An isoleucine on a helix, with arginines and a lysine nearby, marks this site on a peptidase from Pseudomonadota. The binder is a 63-residue minibinder that meets it mainly through its first and third helices.

Target sequence: MIATIRHKGLRHLYERGETHGVSGDQIKRLRRILILLDNAASLDDLDAMPGMRLHPKTGDLKGMWSLSVTGNWRVVFRFDDGDVNDVDLLDYH

Starting binder: PPRTRAQVQTGVFLAINAKEAEVGRPLSKAEQEEVARRWLEKNVASEAEQEFLLRQFVRLVLQ

All structures and effects on binding are computer predictions, not measurements. Every mutation is in the binder, and each mutant is compared with the working design, the best so far.

What does p.Asn17Asp do in the first helix?

Result: A predicted gain. Asn17's hydrogen bond to target Arg32 becomes a salt bridge, so a complementary charge on a similarly sized side chain probably helps. Binder Gln7 and Gln63 also gain hydrogen bonds, to target Asp45 and the Gly17 backbone respectively. This mutant becomes the working design.

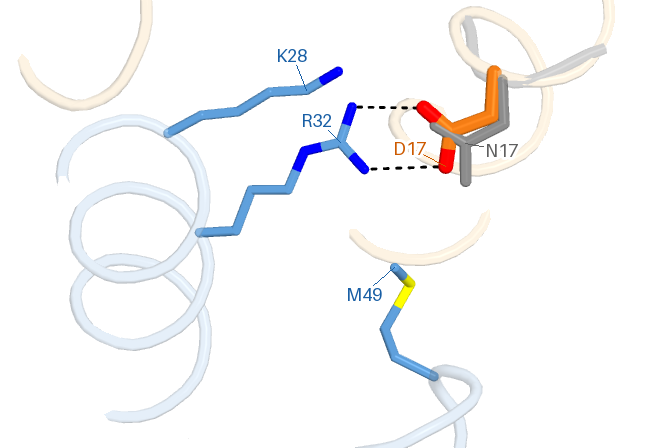
p.Asn17Asp beside target Lys28, Arg32 and Met49, with the old side chain gray, the new one orange and target residues blue. Here and below, any dashes link polar atoms that lie close in one sampled model; the discussion ignores those that don't recur across predictions.

How does p.Arg59Lys fare in the third helix?

Result: Predicted affinity holds steady. Arg59 only grazes target Asp38, and lysine makes no lasting contact, so little seems at stake. The arginine stays.

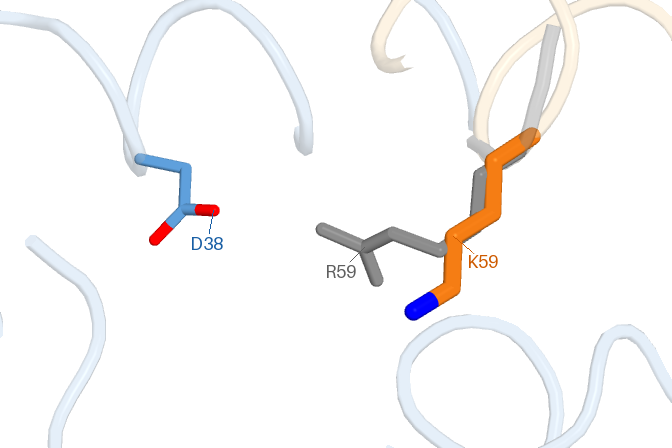
p.Arg59Lys near target Asp38.

What follows from shortening an amide with p.Gln56Asn?

Result: No real change is expected. Like glutamine, asparagine rests against target Ile35 and hydrogen-bonds to target Asn39. Gln56 is retained.

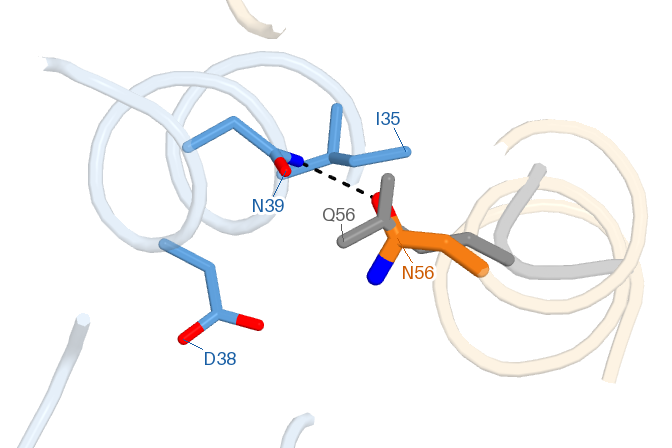
p.Gln56Asn with target Ile35, Asp38 and Asn39.

What happens with p.Ala6Tyr, early in the first helix?

Result: It is expected to reduce affinity sharply. Ala6 nestles against target Asn39 and Asp45. Tyrosine reaches further, to target Leu36, Ala40 and Leu46, but binder Thr4 loses its hold on target Ala41 and Asp45. The ring probably pries this end apart, and it is dropped.

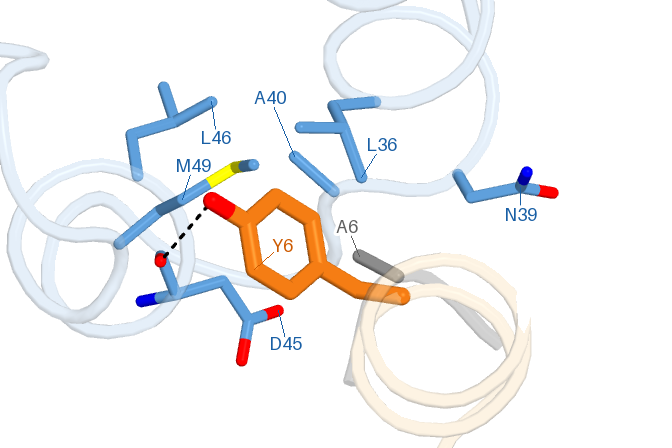
p.Ala6Tyr among target Leu36, Asn39, Ala40, Asp45 and Leu46.

And p.Ala6Asn + p.Arg59Ile + p.Val61Ile?

Result: A large predicted loss, with no reliable binding arrangement from which to read contacts. Crowding at position 6 would fit the tyrosine result, but Val61, which lies against target Ile35, and Arg59 change too. None is kept.

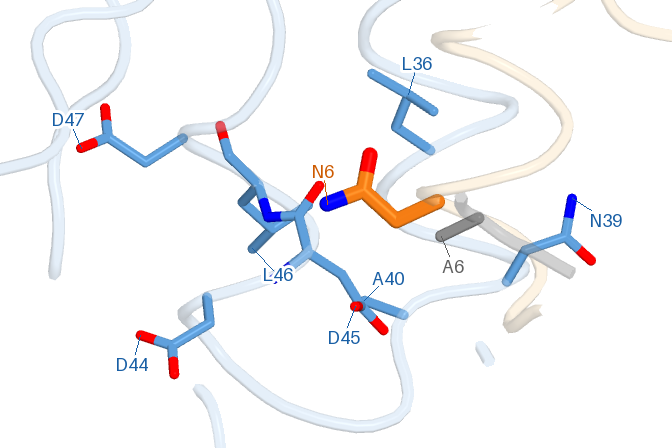
p.Ala6Asn, laid onto the working design's pose, near target Asn39, Ala40 and Asp45.

What comes of neutralizing a first-helix charge with p.Glu20Gln?

Result: Predicted affinity is much the same. The salt bridge to target Lys28 fades to a faint contact, and binder Gln63 leaves target Gly17, suggesting that neither interaction is essential. Glu20 remains.

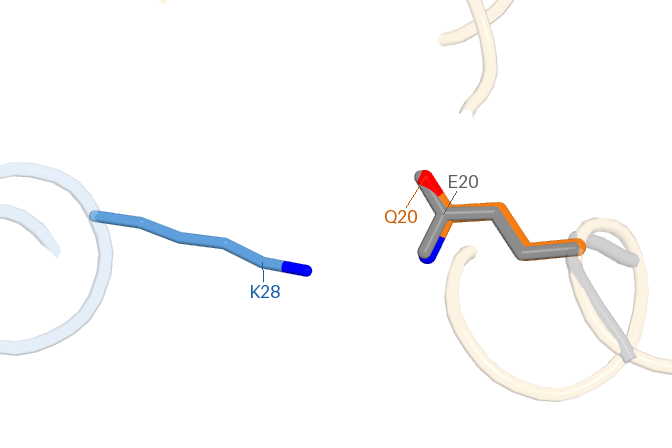
p.Glu20Gln beside target Lys28.

What does p.Phe13Glu do in the middle of the interface?

Result: Affinity is expected to fall steeply. Phe13 covers target Arg32, Ile35, Leu36 and Met49. Glutamate forms a salt bridge with Arg32 but lets go of Ile35 and Leu36. Placing a charge on this largely nonpolar patch probably costs more than the bridge repays, and Phe13 stays.

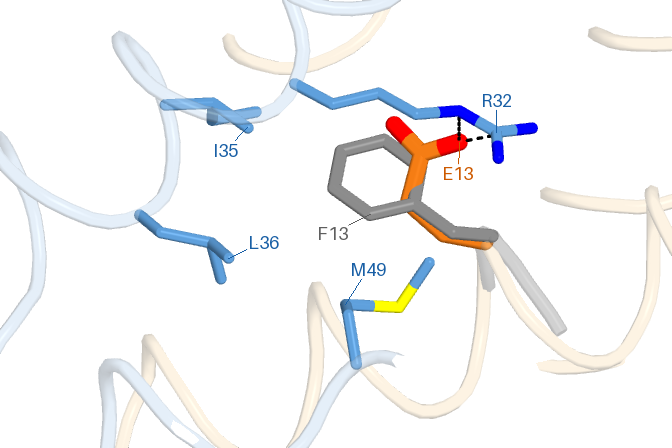
p.Phe13Glu facing target Arg32, Ile35, Leu36 and Met49.

How does p.Asp17Tyr compare?

Result: It brings a large predicted loss. Tyrosine hydrogen-bonds to target Arg32 and leans on it and Met49, but the salt bridge goes, as does binder Glu20's bridge to target Lys28. Since neutral asparagine also trails aspartate, lost charge is a likely cause, perhaps compounded by bulk. Asp17 is retained.

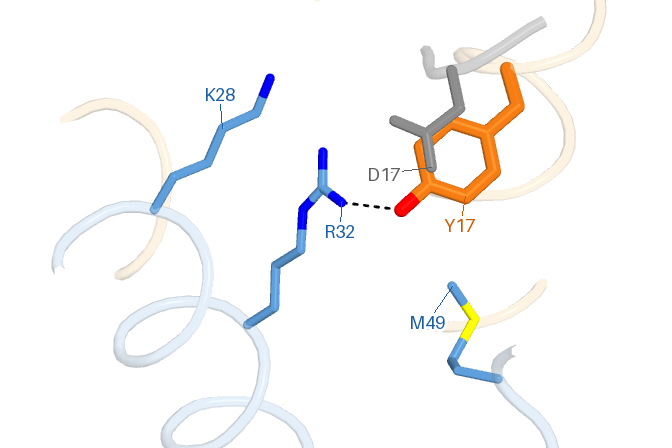
p.Asp17Tyr with target Lys28, Arg32 and Met49.

What about p.Asp17Val + p.Phe57Met + p.Gln63Asp?

Result: The trio is expected to reduce affinity greatly, and no dependable complex emerges. Valine cannot form the salt bridge to target Arg32, a plausible cause. However, Phe57, which skims target Ile35, and Gln63, which bonds to the target's Gly17 backbone, also change. The set is discarded.

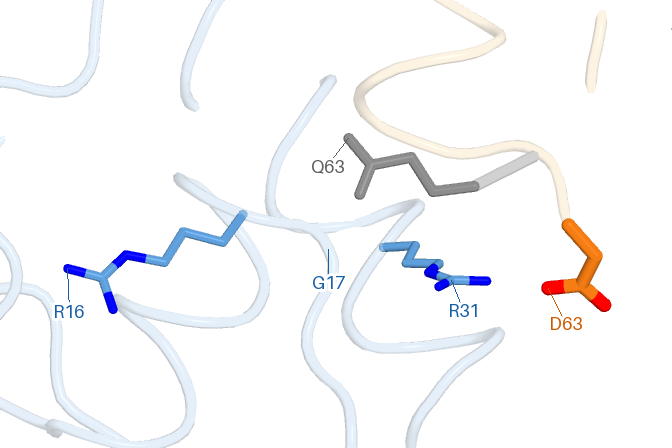
p.Gln63Asp, laid onto the working design's pose, near target Arg16, Gly17 and Arg31.

Where does p.Glu20Met + p.Val61Phe + p.Gln63His lead?

Result: To a large predicted loss. Met20 gives up the bridge to target Lys28, and His63 the hydrogen bond to target Gly17. Phe61 spreads from target Ile35 onto Lys28, Arg31 and Arg32. Because p.Glu20Gln sheds the same bridge and hydrogen bond harmlessly, the bulky Phe61 is a suspect, though untested alone. None carries forward.

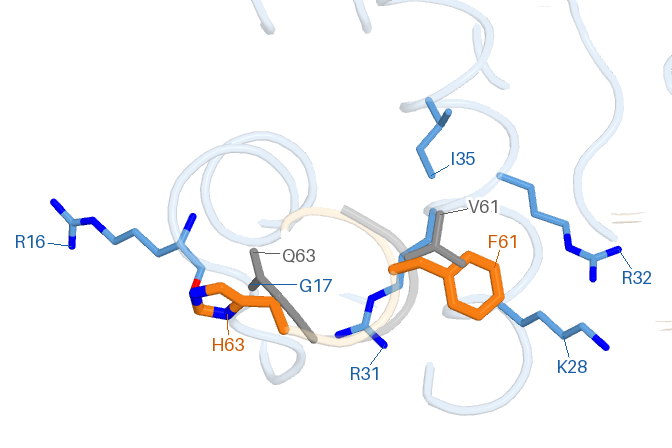
p.Val61Phe and p.Gln63His near target Gly17, Lys28, Arg31, Arg32 and Ile35.

What is the effect of p.Val8Asn + p.Gln9Tyr + p.Leu60Ile?

Result: Together they are expected to enhance affinity. Position 8 makes no lasting target contact either way. Tyr9 keeps glutamine's contact with target Ile35 and adds Asn39, while Ile60 holds Ile35 but releases target Tyr14. Binder Ala6 gains a backbone hydrogen bond to target Asn39 and contact with Ala40. The ring's broader coverage may help, but no mutation is isolated. All three enter the working design.

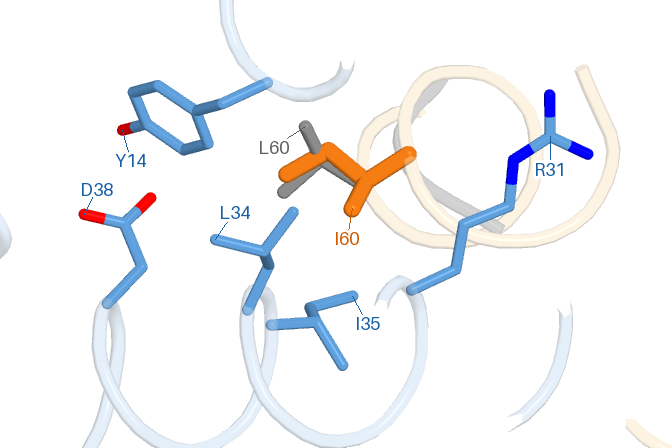
p.Leu60Ile among target Tyr14, Arg31, Leu34, Ile35 and Asp38.

What does a longer side chain do in p.Ile60Met?

Result: Predicted affinity hardly moves. Methionine keeps target Ile35 and regains Tyr14, while binder Ala6 loses its backbone hydrogen bond. Reaching Tyr14 brings no evident net benefit, so Ile60 stays.

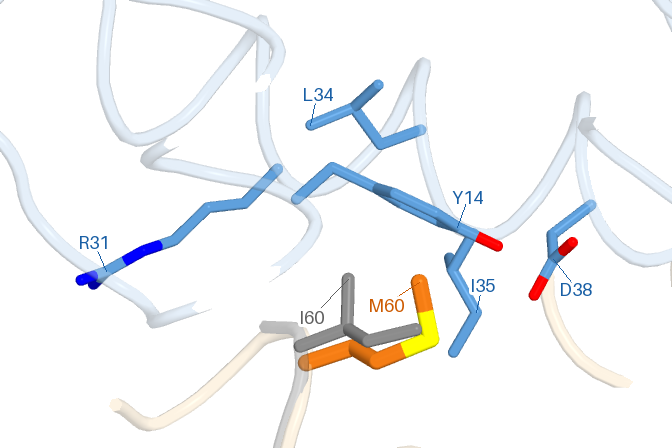
p.Ile60Met with target Tyr14, Arg31 and Ile35.

How does p.Pro1Met + p.Phe13Leu + p.Phe52Arg turn out?

Result: The prediction is essentially unchanged, and the set is not adopted. Positions 1 and 52 make no lasting target contact. Leu13 keeps target Arg32 and Met49 but loses Ile35 and Leu36, just as glutamate does. The contrast suggests that nonpolar character matters more here than those particular contacts.

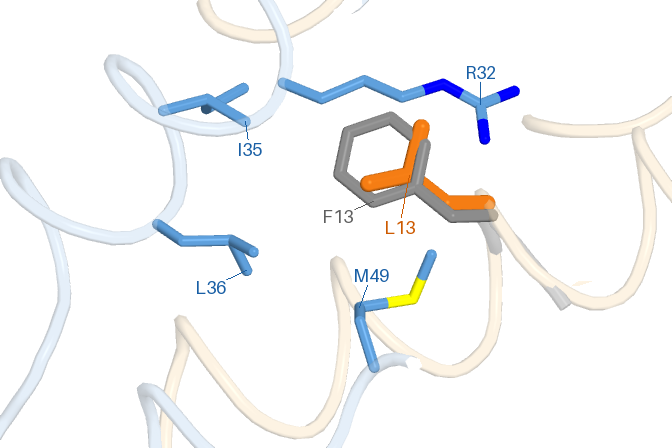
p.Phe13Leu facing target Arg32, Ile35, Leu36 and Met49.

And p.Tyr9Phe + p.Leu14Val + p.Ile60Val?

Result: Neither a gain nor a loss is predicted. Phe9 still covers target Ile35 and Asn39, so tyrosine's hydroxyl looks dispensable. Val60 still reaches Ile35, while Val14 loses leucine's contact with target Met49. The working design stands.

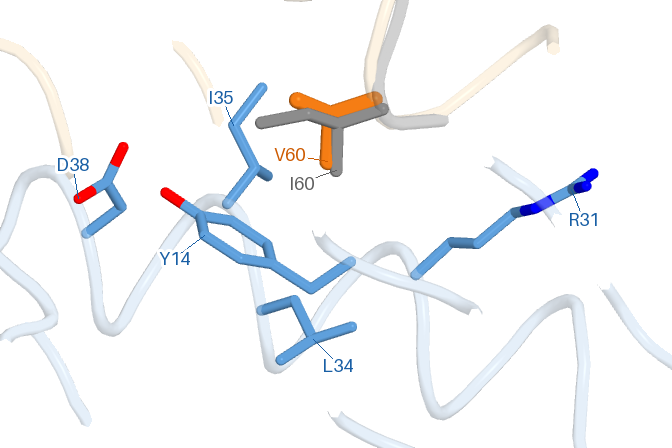
p.Ile60Val near target Tyr14, Leu34 and Ile35.

What happens to the third helix with p.Gln56Ile + p.Phe57Tyr + p.Leu62Ala?

Result: A large loss is predicted. The original residues by now only brush target Arg31, Ile35 and Asp38, and their replacements make no lasting contact. Binder Ala6 also loses its backbone bond to target Asn39 and its contact with Ala40. These modest changes do not explain so large a drop. The mutant is set aside.

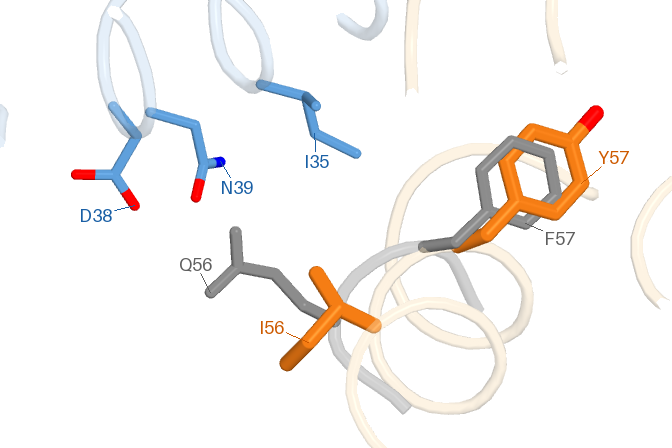
p.Gln56Ile and p.Phe57Tyr near target Ile35, Asp38 and Asn39.

What does p.Leu14Phe do in the first helix?

Result: Expected affinity stays level. The ring keeps target Met49 and adds Pro50, but binder Thr10 loses target Ala48, possibly an even trade. Leu14 remains.

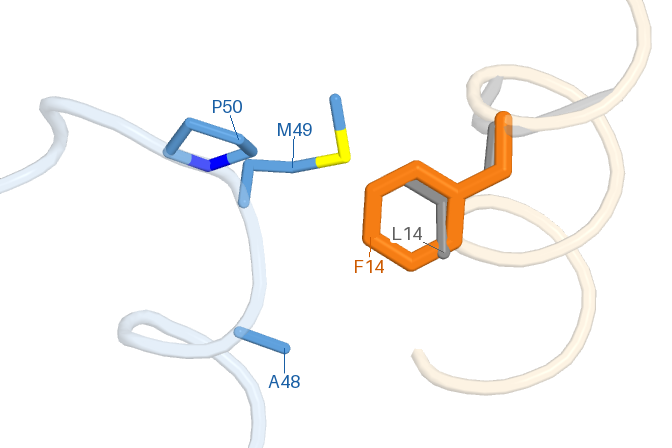
p.Leu14Phe beside target Ala48, Met49 and Pro50.

The best design overall carries p.Val8Asn + p.Gln9Tyr + p.Asn17Asp + p.Leu60Ile. It shows a large predicted gain over the start, with a confidently modelled interface.

Final binder: PPRTRAQNYTGVFLAIDAKEAEVGRPLSKAEQEEVARRWLEKNVASEAEQEFLLRQFVRIVLQ

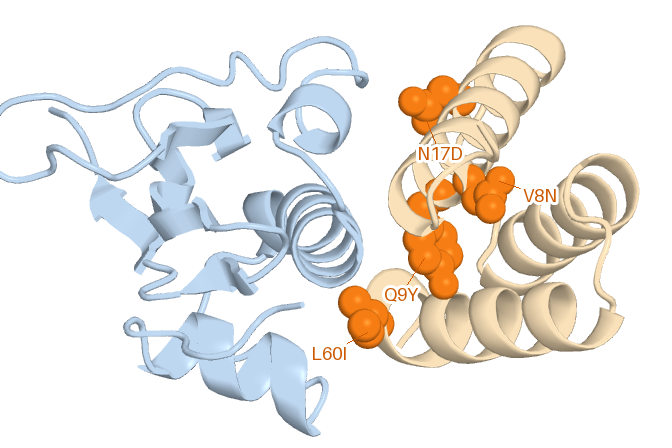
The final complex, with the target pale blue, the binder pale orange and side chains that differ from the start as orange spheres.

What does this target want from a binder?

The predictions favor nonpolar cover over target Ile35, Leu36 and Met49, with a short acidic side chain at binder position 17 to meet target Arg32. Binder position 13 suits phenylalanine and appears to tolerate leucine. Around target Ile35, the best design places an aromatic ring at 9, valine at 61 and isoleucine at 60, where methionine or valine also seems to serve. A small alanine at binder position 6 appears to let Thr4 and Gln7 hydrogen-bond to target Asp45. Binder positions 14, 20 and 59 look more forgiving.

The predictions argue against bulk at binder position 6, an acid at 13 and giving up the charge at 17. Enlarging Val61, or altering Gln56, Phe57 and Leu62 together, also calls for caution, though that evidence comes only from combined mutations.